Designing a minibinder against a YlbF family regulator

The target is a YlbF family regulator from Clostridiaceae, or possibly one domain of it.

Target sequence: MIKVHEKAQELADAMKDNETVVAYREAVKKLEQDEQKKQMVKDFRDLQFAAYNDKMTKGDVSDETRKQMEDLVSVIALNTEVSAYLETEQNFTILFNDIMKVINEAIGVDIIG

Starting design, 71 residues: GESLEEKYEKEYFAIAKELGVSEDDASDFWEDIFDAAKKKKYSPRQLKAVHIIALNFLIFWAAKKKKAKSQ

In silico complex, binder last:
């Protein structure tokens, strides 16, 4: 019990100082200070859900959702801070998934993801 | 050589394969995002942002499909 928790803390400490995690954490802090850019990220998330729901319910992304994707891509492509945030989030997600894959392979089950 | 779009396309589809996203679904997202971008004269920095957006859609889709499958 204690050994597992100690190793988890060592992993957390290593992640805390990792360049990918640092970049993501700093991007989150900066984003939280700008309500307009926060809204752009929220709109992006809403659009991801809309596209998923369209494909699951209609078999393809609807024309309305596709038009919204075109518009939002144009706006985000012009906003270097929002696109940088999305990049750091993406890099963090990849790192986290790689870590979970190591754990899942070691314990012989795919329960974490 | 290879254009930025060609490089990003290769990276995108390589990642889609790694994530287990079907070629049809990955192609749909690529077309929806990059075909719209072709109508604009984006700088190299802006084109990178479009690529990041495309990868974000791909990763989100893979995560949602994985979660739905586990229900």
């Amino acid at each position: 019990m204690i050994k597992v928790h100690e190793k988890a803390q060592e992993l957390a400490d290593a992640m805390k100082d990792n360049e990918t995690v640092v970049a993501y954490r700093e991007a989150v802090k900066k984003l939280e200070q700008d309500e307009q850019k926060k809204q752009m990220v929220k709109d992006f998330r809403d659009l991801q859900f809309a596209a998923y729901n369209d494909k699951m319910t209609k078999g393809d992304v609807s024309d309305e959702t596709r038009k919204q994707m075109e518009d939002l891509v144009s706006v985000i492509a012009l906003n270097t801070e929002v696109s940088a945030y999305l990049e750091t989030e993406q890099n963090f997600t990849i790192l986290f998934n790689d870590i979970m894959k190591v754990i899942n392979e070691a314990i012989g089950v795919d329960i974490i993801g | 050589g290879e254009s930025l779009e060609e490089k990003y396309e290769k990276e995108y589809f390589a990642i889609a394969k790694e994530l287990g996203v079907s070629e049809d679904d990955a192609s749909d997202f690529w077309e929806d995002i990059f075909d719209a971008a072709k109508k604009k004269k984006y700088s190299p920095r802006q084109l990178k942002a479009v690529h990041i957006i495309a990868l974000n859609f791909l990763i989100f889709w893979a995560a949602k499909k994985k979660k739905a499958k586990s229900q």

The binder lays its third helix across a mostly helical site. Its I53 and F57 cover a hydrophobic patch including target F44, M69 and V73, while its F60 and W61 meet target F49 and Y52, respectively. Around the edge, binder D25 and D28 form salt bridges with target K55, binder D32 with target R66, and binder K48 with target E87.

Every structure and effect described here is computed, and none is measured. Each mutant is built from the incumbent, the best design so far, and compared with it. Mutations are always in the binder.

1. What happens with Q to Y at position 46 and K to Y at position 48? Prediction: the mutant ranks worse. In the third helix, position 46 trades target A77 for V73. Binder Y48 reaches target S83 and hydrogen-bonds to E87, but a neutral ring cannot keep the salt bridge, which may contribute to the decline.

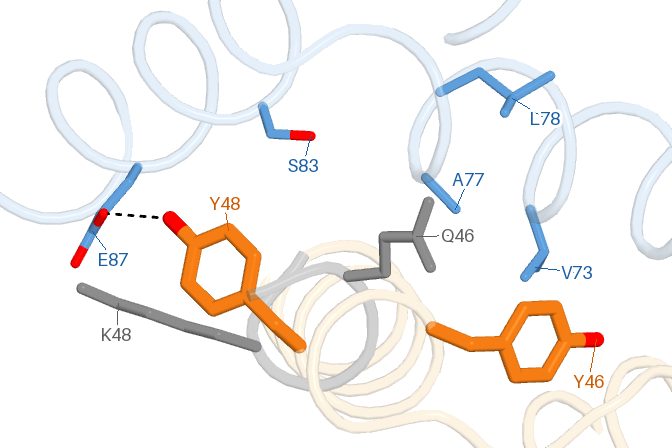
Binder Q46Y and K48Y near target V73, A77, S83 and E87, with old side chains gray, new ones orange and target residues blue. Here and below, any dashes link polar atoms that lie close in one sampled model; the text goes by what most predictions agree on, which may be fewer bonds.

2. How do F to M at position 29 and I to L at position 52 fare? Prediction: they impair binding. Binder M29, in the second helix, gives up the ring's contact with target K55. Binder L52 leaves target L86 for S83 and a backbone hydrogen bond with Q90, so each mutation plausibly costs some nonpolar packing.

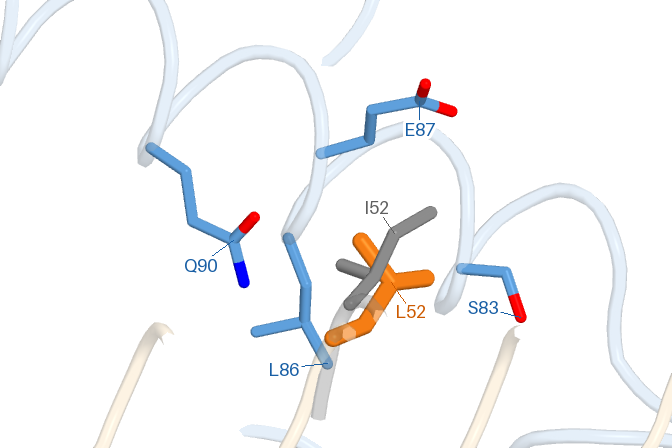
Binder I52L with target S83, L86, E87 and Q90.

3. What follows from A to N at position 36 and Q to L at position 46? Prediction: binding diminishes. Loop position 36 still meets target E70, and position 46 still meets target A77. Binder D25 loses its salt bridge to target K55, but the local contacts offer no clear explanation.

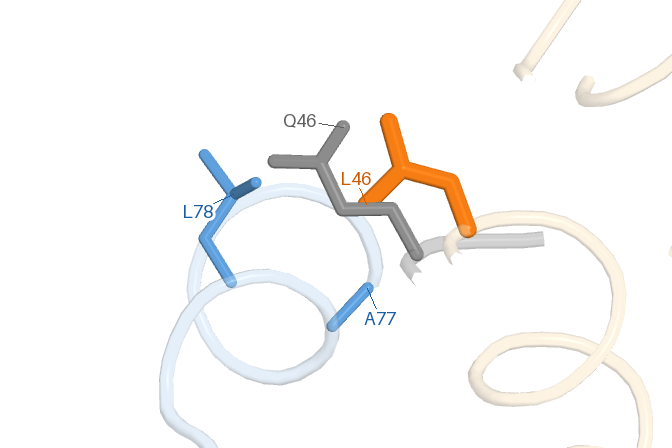
Binder Q46L beside target A77 and L78.

4. What about Y to A at position 42 and K to T at position 64? Prediction: the incumbent stays ahead, as this mutant ranks worse. Alanine removes the loop's hydrogen bond to target S74 and its contact with A77, probably loosening an anchor. The shorter binder T64 keeps target Y52 but misses F49.

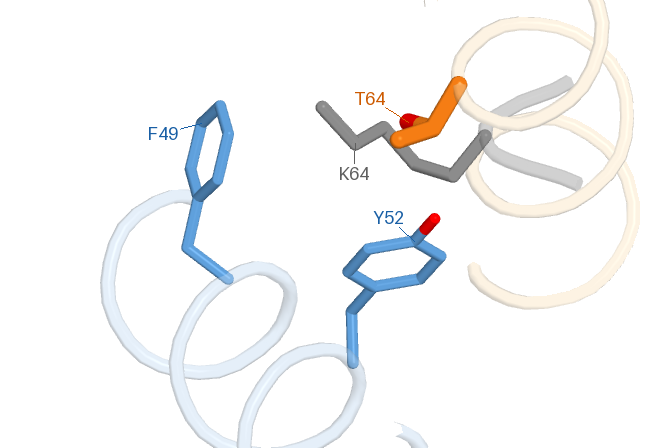
Binder K64T with target F49 and Y52.

5. What comes of F to E at position 29 and I to W at position 53? Prediction: the pair impairs binding. Binder E29 forms a salt bridge with target K55, while binder D25 and D28 lose theirs. Binder W53 keeps target F44 but leaves V73 and I76 for L47, Q48 and M69. The binder shifts position, suggesting that the rigid indole fits the original space poorly.

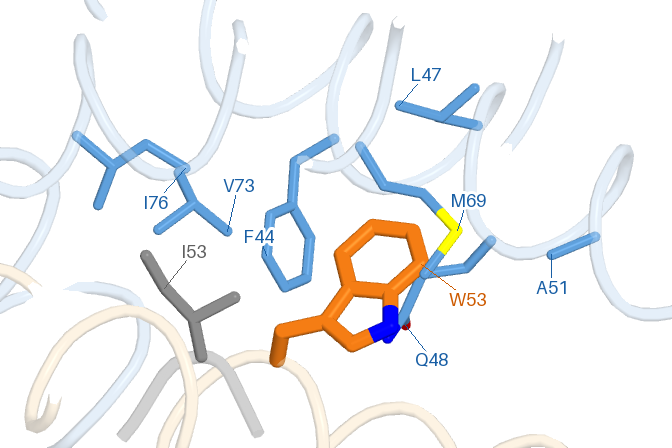
Binder I53W among target F44, L47, Q48, M69, V73 and I76.

6. How do A to S at position 36 and F to Y at position 60 compare? Prediction: the ranking is about level, and the incumbent stays. Binder S36 remains against target E70, and binder Y60 keeps target Q48 and F49 while adding Y52. Both positions seem to tolerate an extra hydroxyl.

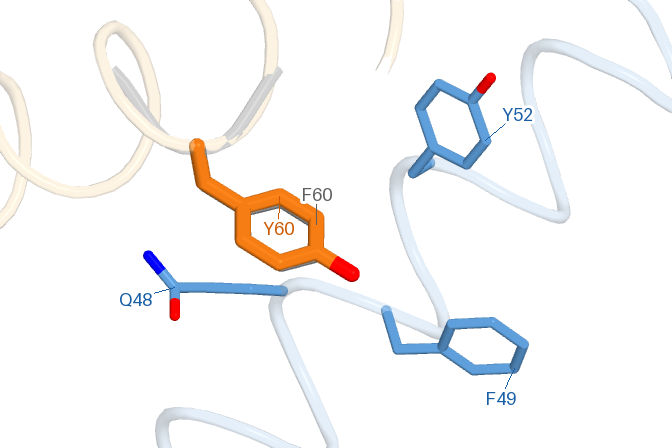
Binder F60Y with target Q48, F49 and Y52.

7. What happens with Q to L at position 46 and K to L at position 48? Prediction: binding is diminished. Binder L46 stays on target A77, but L48 makes no lasting contact. As with tyrosine, the salt bridge to target E87 disappears, hinting that this edge suits a positive charge.

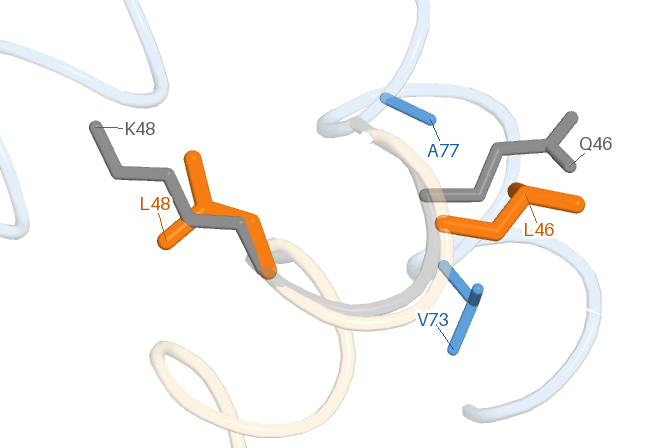
Binder Q46L and K48L near target V73 and A77, with the old binder superimposed on the new pose.

8. What is the effect of K to N at position 40 and F to W at position 57? Prediction: this mutant ranks worse. Loop position 40 only grazes target S74 either way. Binder W57 gains target A51 but loses F44, and binder V50 and N56 lose links to target V73 and Q90. The larger ring may disturb the seating of the helix.

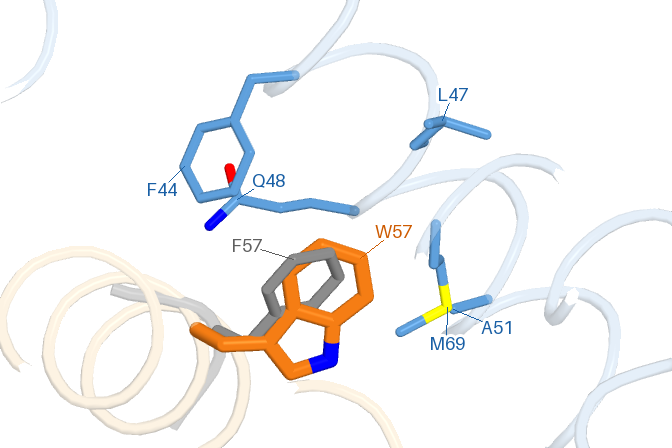
Binder F57W among target F44, L47, Q48, A51 and M69.

9. What about R to S at position 45 and A to W at position 49? Prediction: together they impair binding. Serine loses the arginine's faint contact with target T80, while binder W49 spreads from target A77 to S83 and A84. The added contacts do not explain the result, though bulk may be awkward where the helices run close.

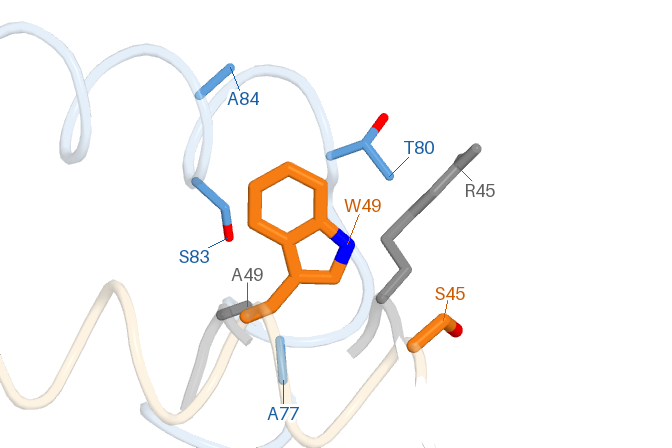
Binder R45S and A49W with target A77, T80, S83 and A84.

10. How do Q to W at position 46 and I to Y at position 52 fare? Prediction: the mutant ranks far worse. These positions previously met target A77 and target L86 and E87, respectively. Large rings might crowd both places, but the modelled pose is too uncertain to assign new contacts.

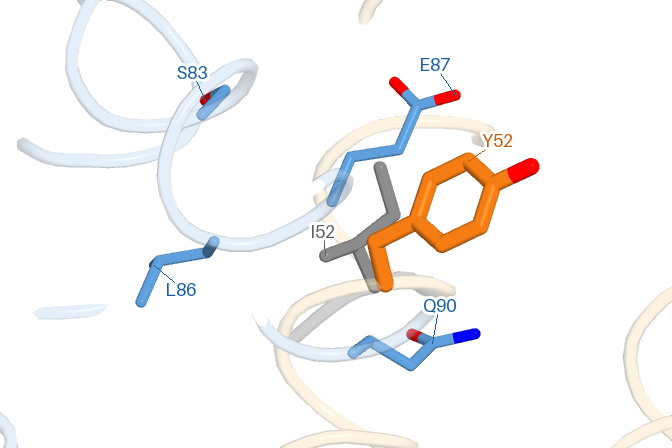
Binder I52Y with target S83, L86, E87 and Q90.

11. What follows from D to F at position 32 and I to M at position 53? Prediction: binding improves, and this mutant becomes the incumbent. Binder F32 exchanges a salt bridge with target R66 for nonpolar contact with M69, and binder D28 takes over the bridge. Binder M53 keeps target F44, V73 and I76 and adds A77. Its flexible chain may follow this surface better than tryptophan does, although either mutation could supply the gain.

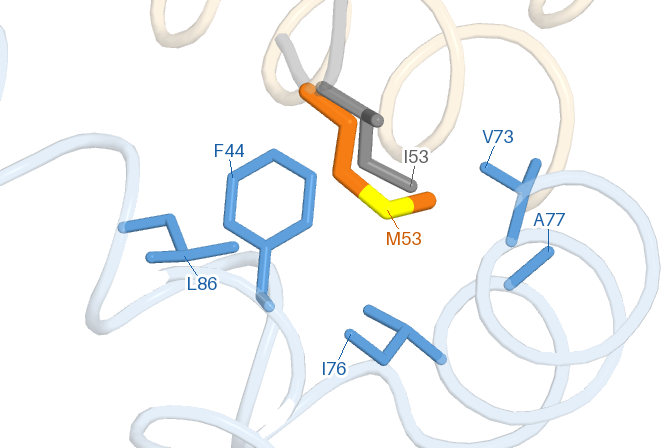
Binder I53M among target F44, V73, I76, A77 and L86.

12. What happens with D to N at position 28 and L to A at position 55? Prediction: they diminish binding. Neutral N28 ends a likely repulsion from target D60, but also forfeits the salt bridges to target K55 and R66. Binder A55 only brushes target Q90, where leucine rested firmly. Either loss could matter.

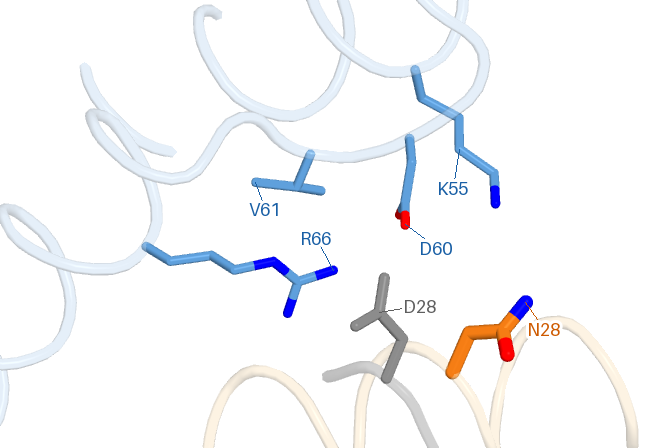
Binder D28N near target K55, D60, V61 and R66.

13. What comes of R to Y at position 45 and I to A at position 52? Prediction: a worse ranking results. Binder Y45 preserves the contact with target T80, while A52 keeps target E87 but cannot reach L86. Leucine also lost L86, which suggests that isoleucine's shape suits this spot.

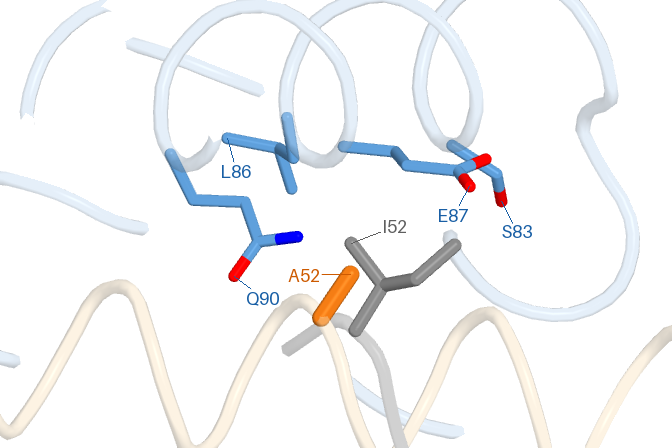
Binder I52A with target S83, L86, E87 and Q90.

14. How do D to P at position 35 and K to Q at position 64 compare? Prediction: they boost binding, and both are carried forward. Binder P35 lightly touches target E70; it may stiffen the loop, and it removes a negative charge near that glutamate. Binder Q64 keeps target Y52 and drops F49, as threonine did, so that contact looks dispensable. Binder M53 and W61 also gain target L86 and A51, respectively. Neither mutation can be credited alone.

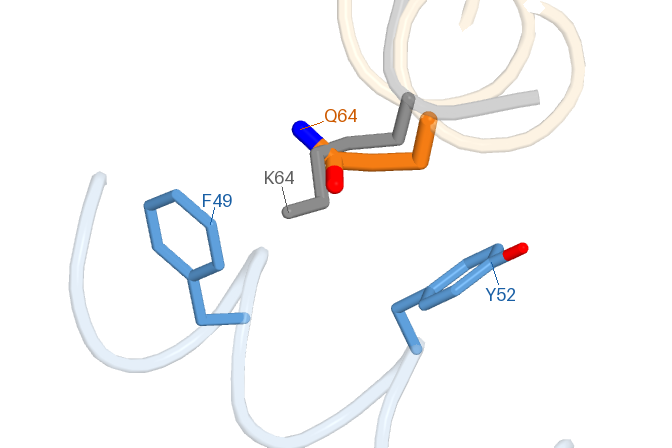
Binder K64Q with target F49 and Y52.

15. What about D to K at position 24 and I to F at position 59? Prediction: binding is essentially unchanged, so neither is kept. Position 24 stays clear of the target. Binder F59 moves from target Q90 to T93, I94 and N97, while binder F57 loses target M69, perhaps offsetting any gain.

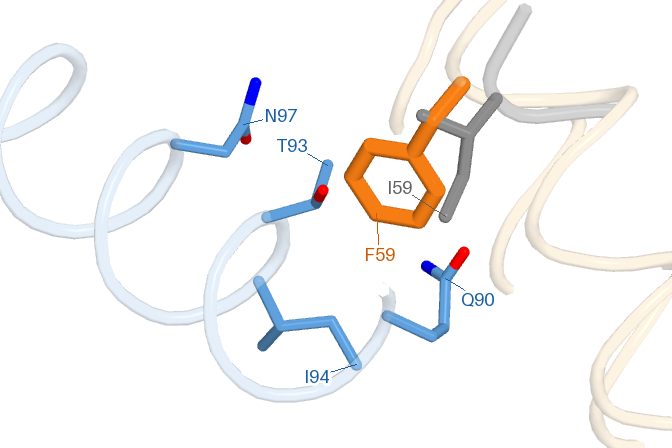
Binder I59F with target Q90, T93, I94 and N97.

16. What is the effect of Q to R at position 46 and W to Y at position 61? Prediction: the pair impairs binding. Binder R46 adds target L78 to A77, but binder Y42 loses A77. Binder Y61 keeps target Y52 and lets go of A51 and K55, suggesting that this surface wants the broader indole.

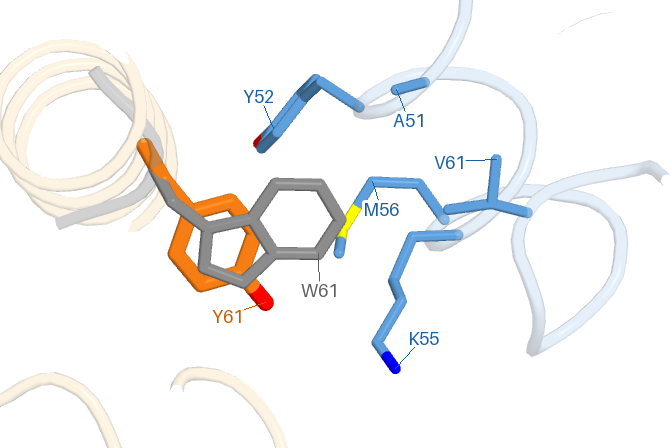
Binder W61Y with target A51, Y52 and K55.

17. What happens with Q to R at position 46 and A to V at position 49? Prediction: this mutant ranks far worse. Binder R46 stays on target A77, and V49 adds target I76, but binder M53 loses target A77 and L86. Branched valine may wedge the helices apart, consistent with the decline seen with tryptophan here, though neither is tested alone.

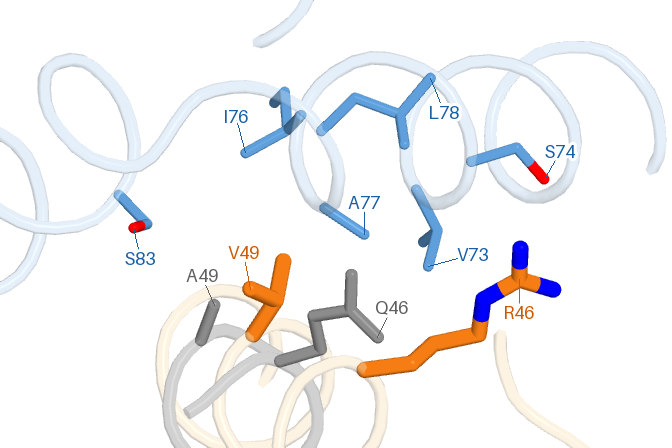
Binder Q46R and A49V near target V73, I76, A77 and L78.

The best design overall is mutant 14, which carries F32, P35, M53 and Q64. It ranks far better than the start, and its interface is predicted with confidence.

Final sequence: GESLEEKYEKEYFAIAKELGVSEDDASDFWEFIFPAAKKKKYSPRQLKAVHIMALNFLIFWAAQKKKAKSQ

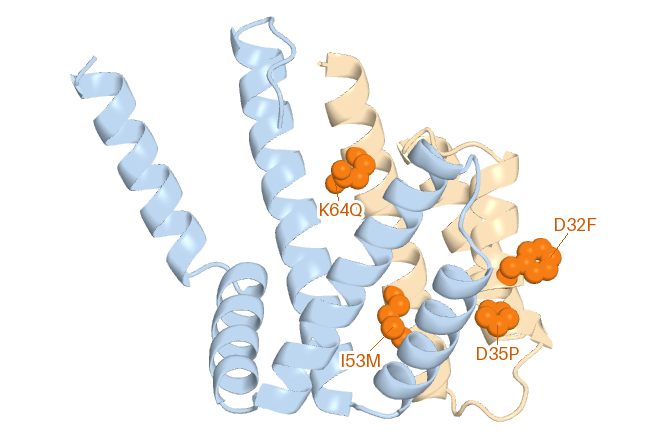
The final complex, with the target pale blue, the binder pale orange and side chains that differ from the start as orange spheres.

What does this target want? The predictions favor a helix with closely fitted hydrophobic side chains. Binder M53 covers target F44, V73, I76, A77 and L86, with I52 also against L86 and a small A49 against A77. Further along, binder F57 meets target Q48, A51 and M69, while W61 and either F or Y at position 60 flank target Y52.

Around this core, the predictions favor polar partners: binder Y42 for target S74, N56 for target R45 and Q48, K48 for target E87, and D25 and D28 for target K55 and R66. F32, P35 and Q64 belong to the favored combination, although their separate contributions are unknown.

They disfavor enlarging binder position 49, putting tryptophan at 53 or 57, shrinking 42 or 61, and removing the charge at 28 or 48. Every mutant that replaces binder Q46 or I52 also ranks worse. Because the mutations come in pairs, each of these preferences is an inference.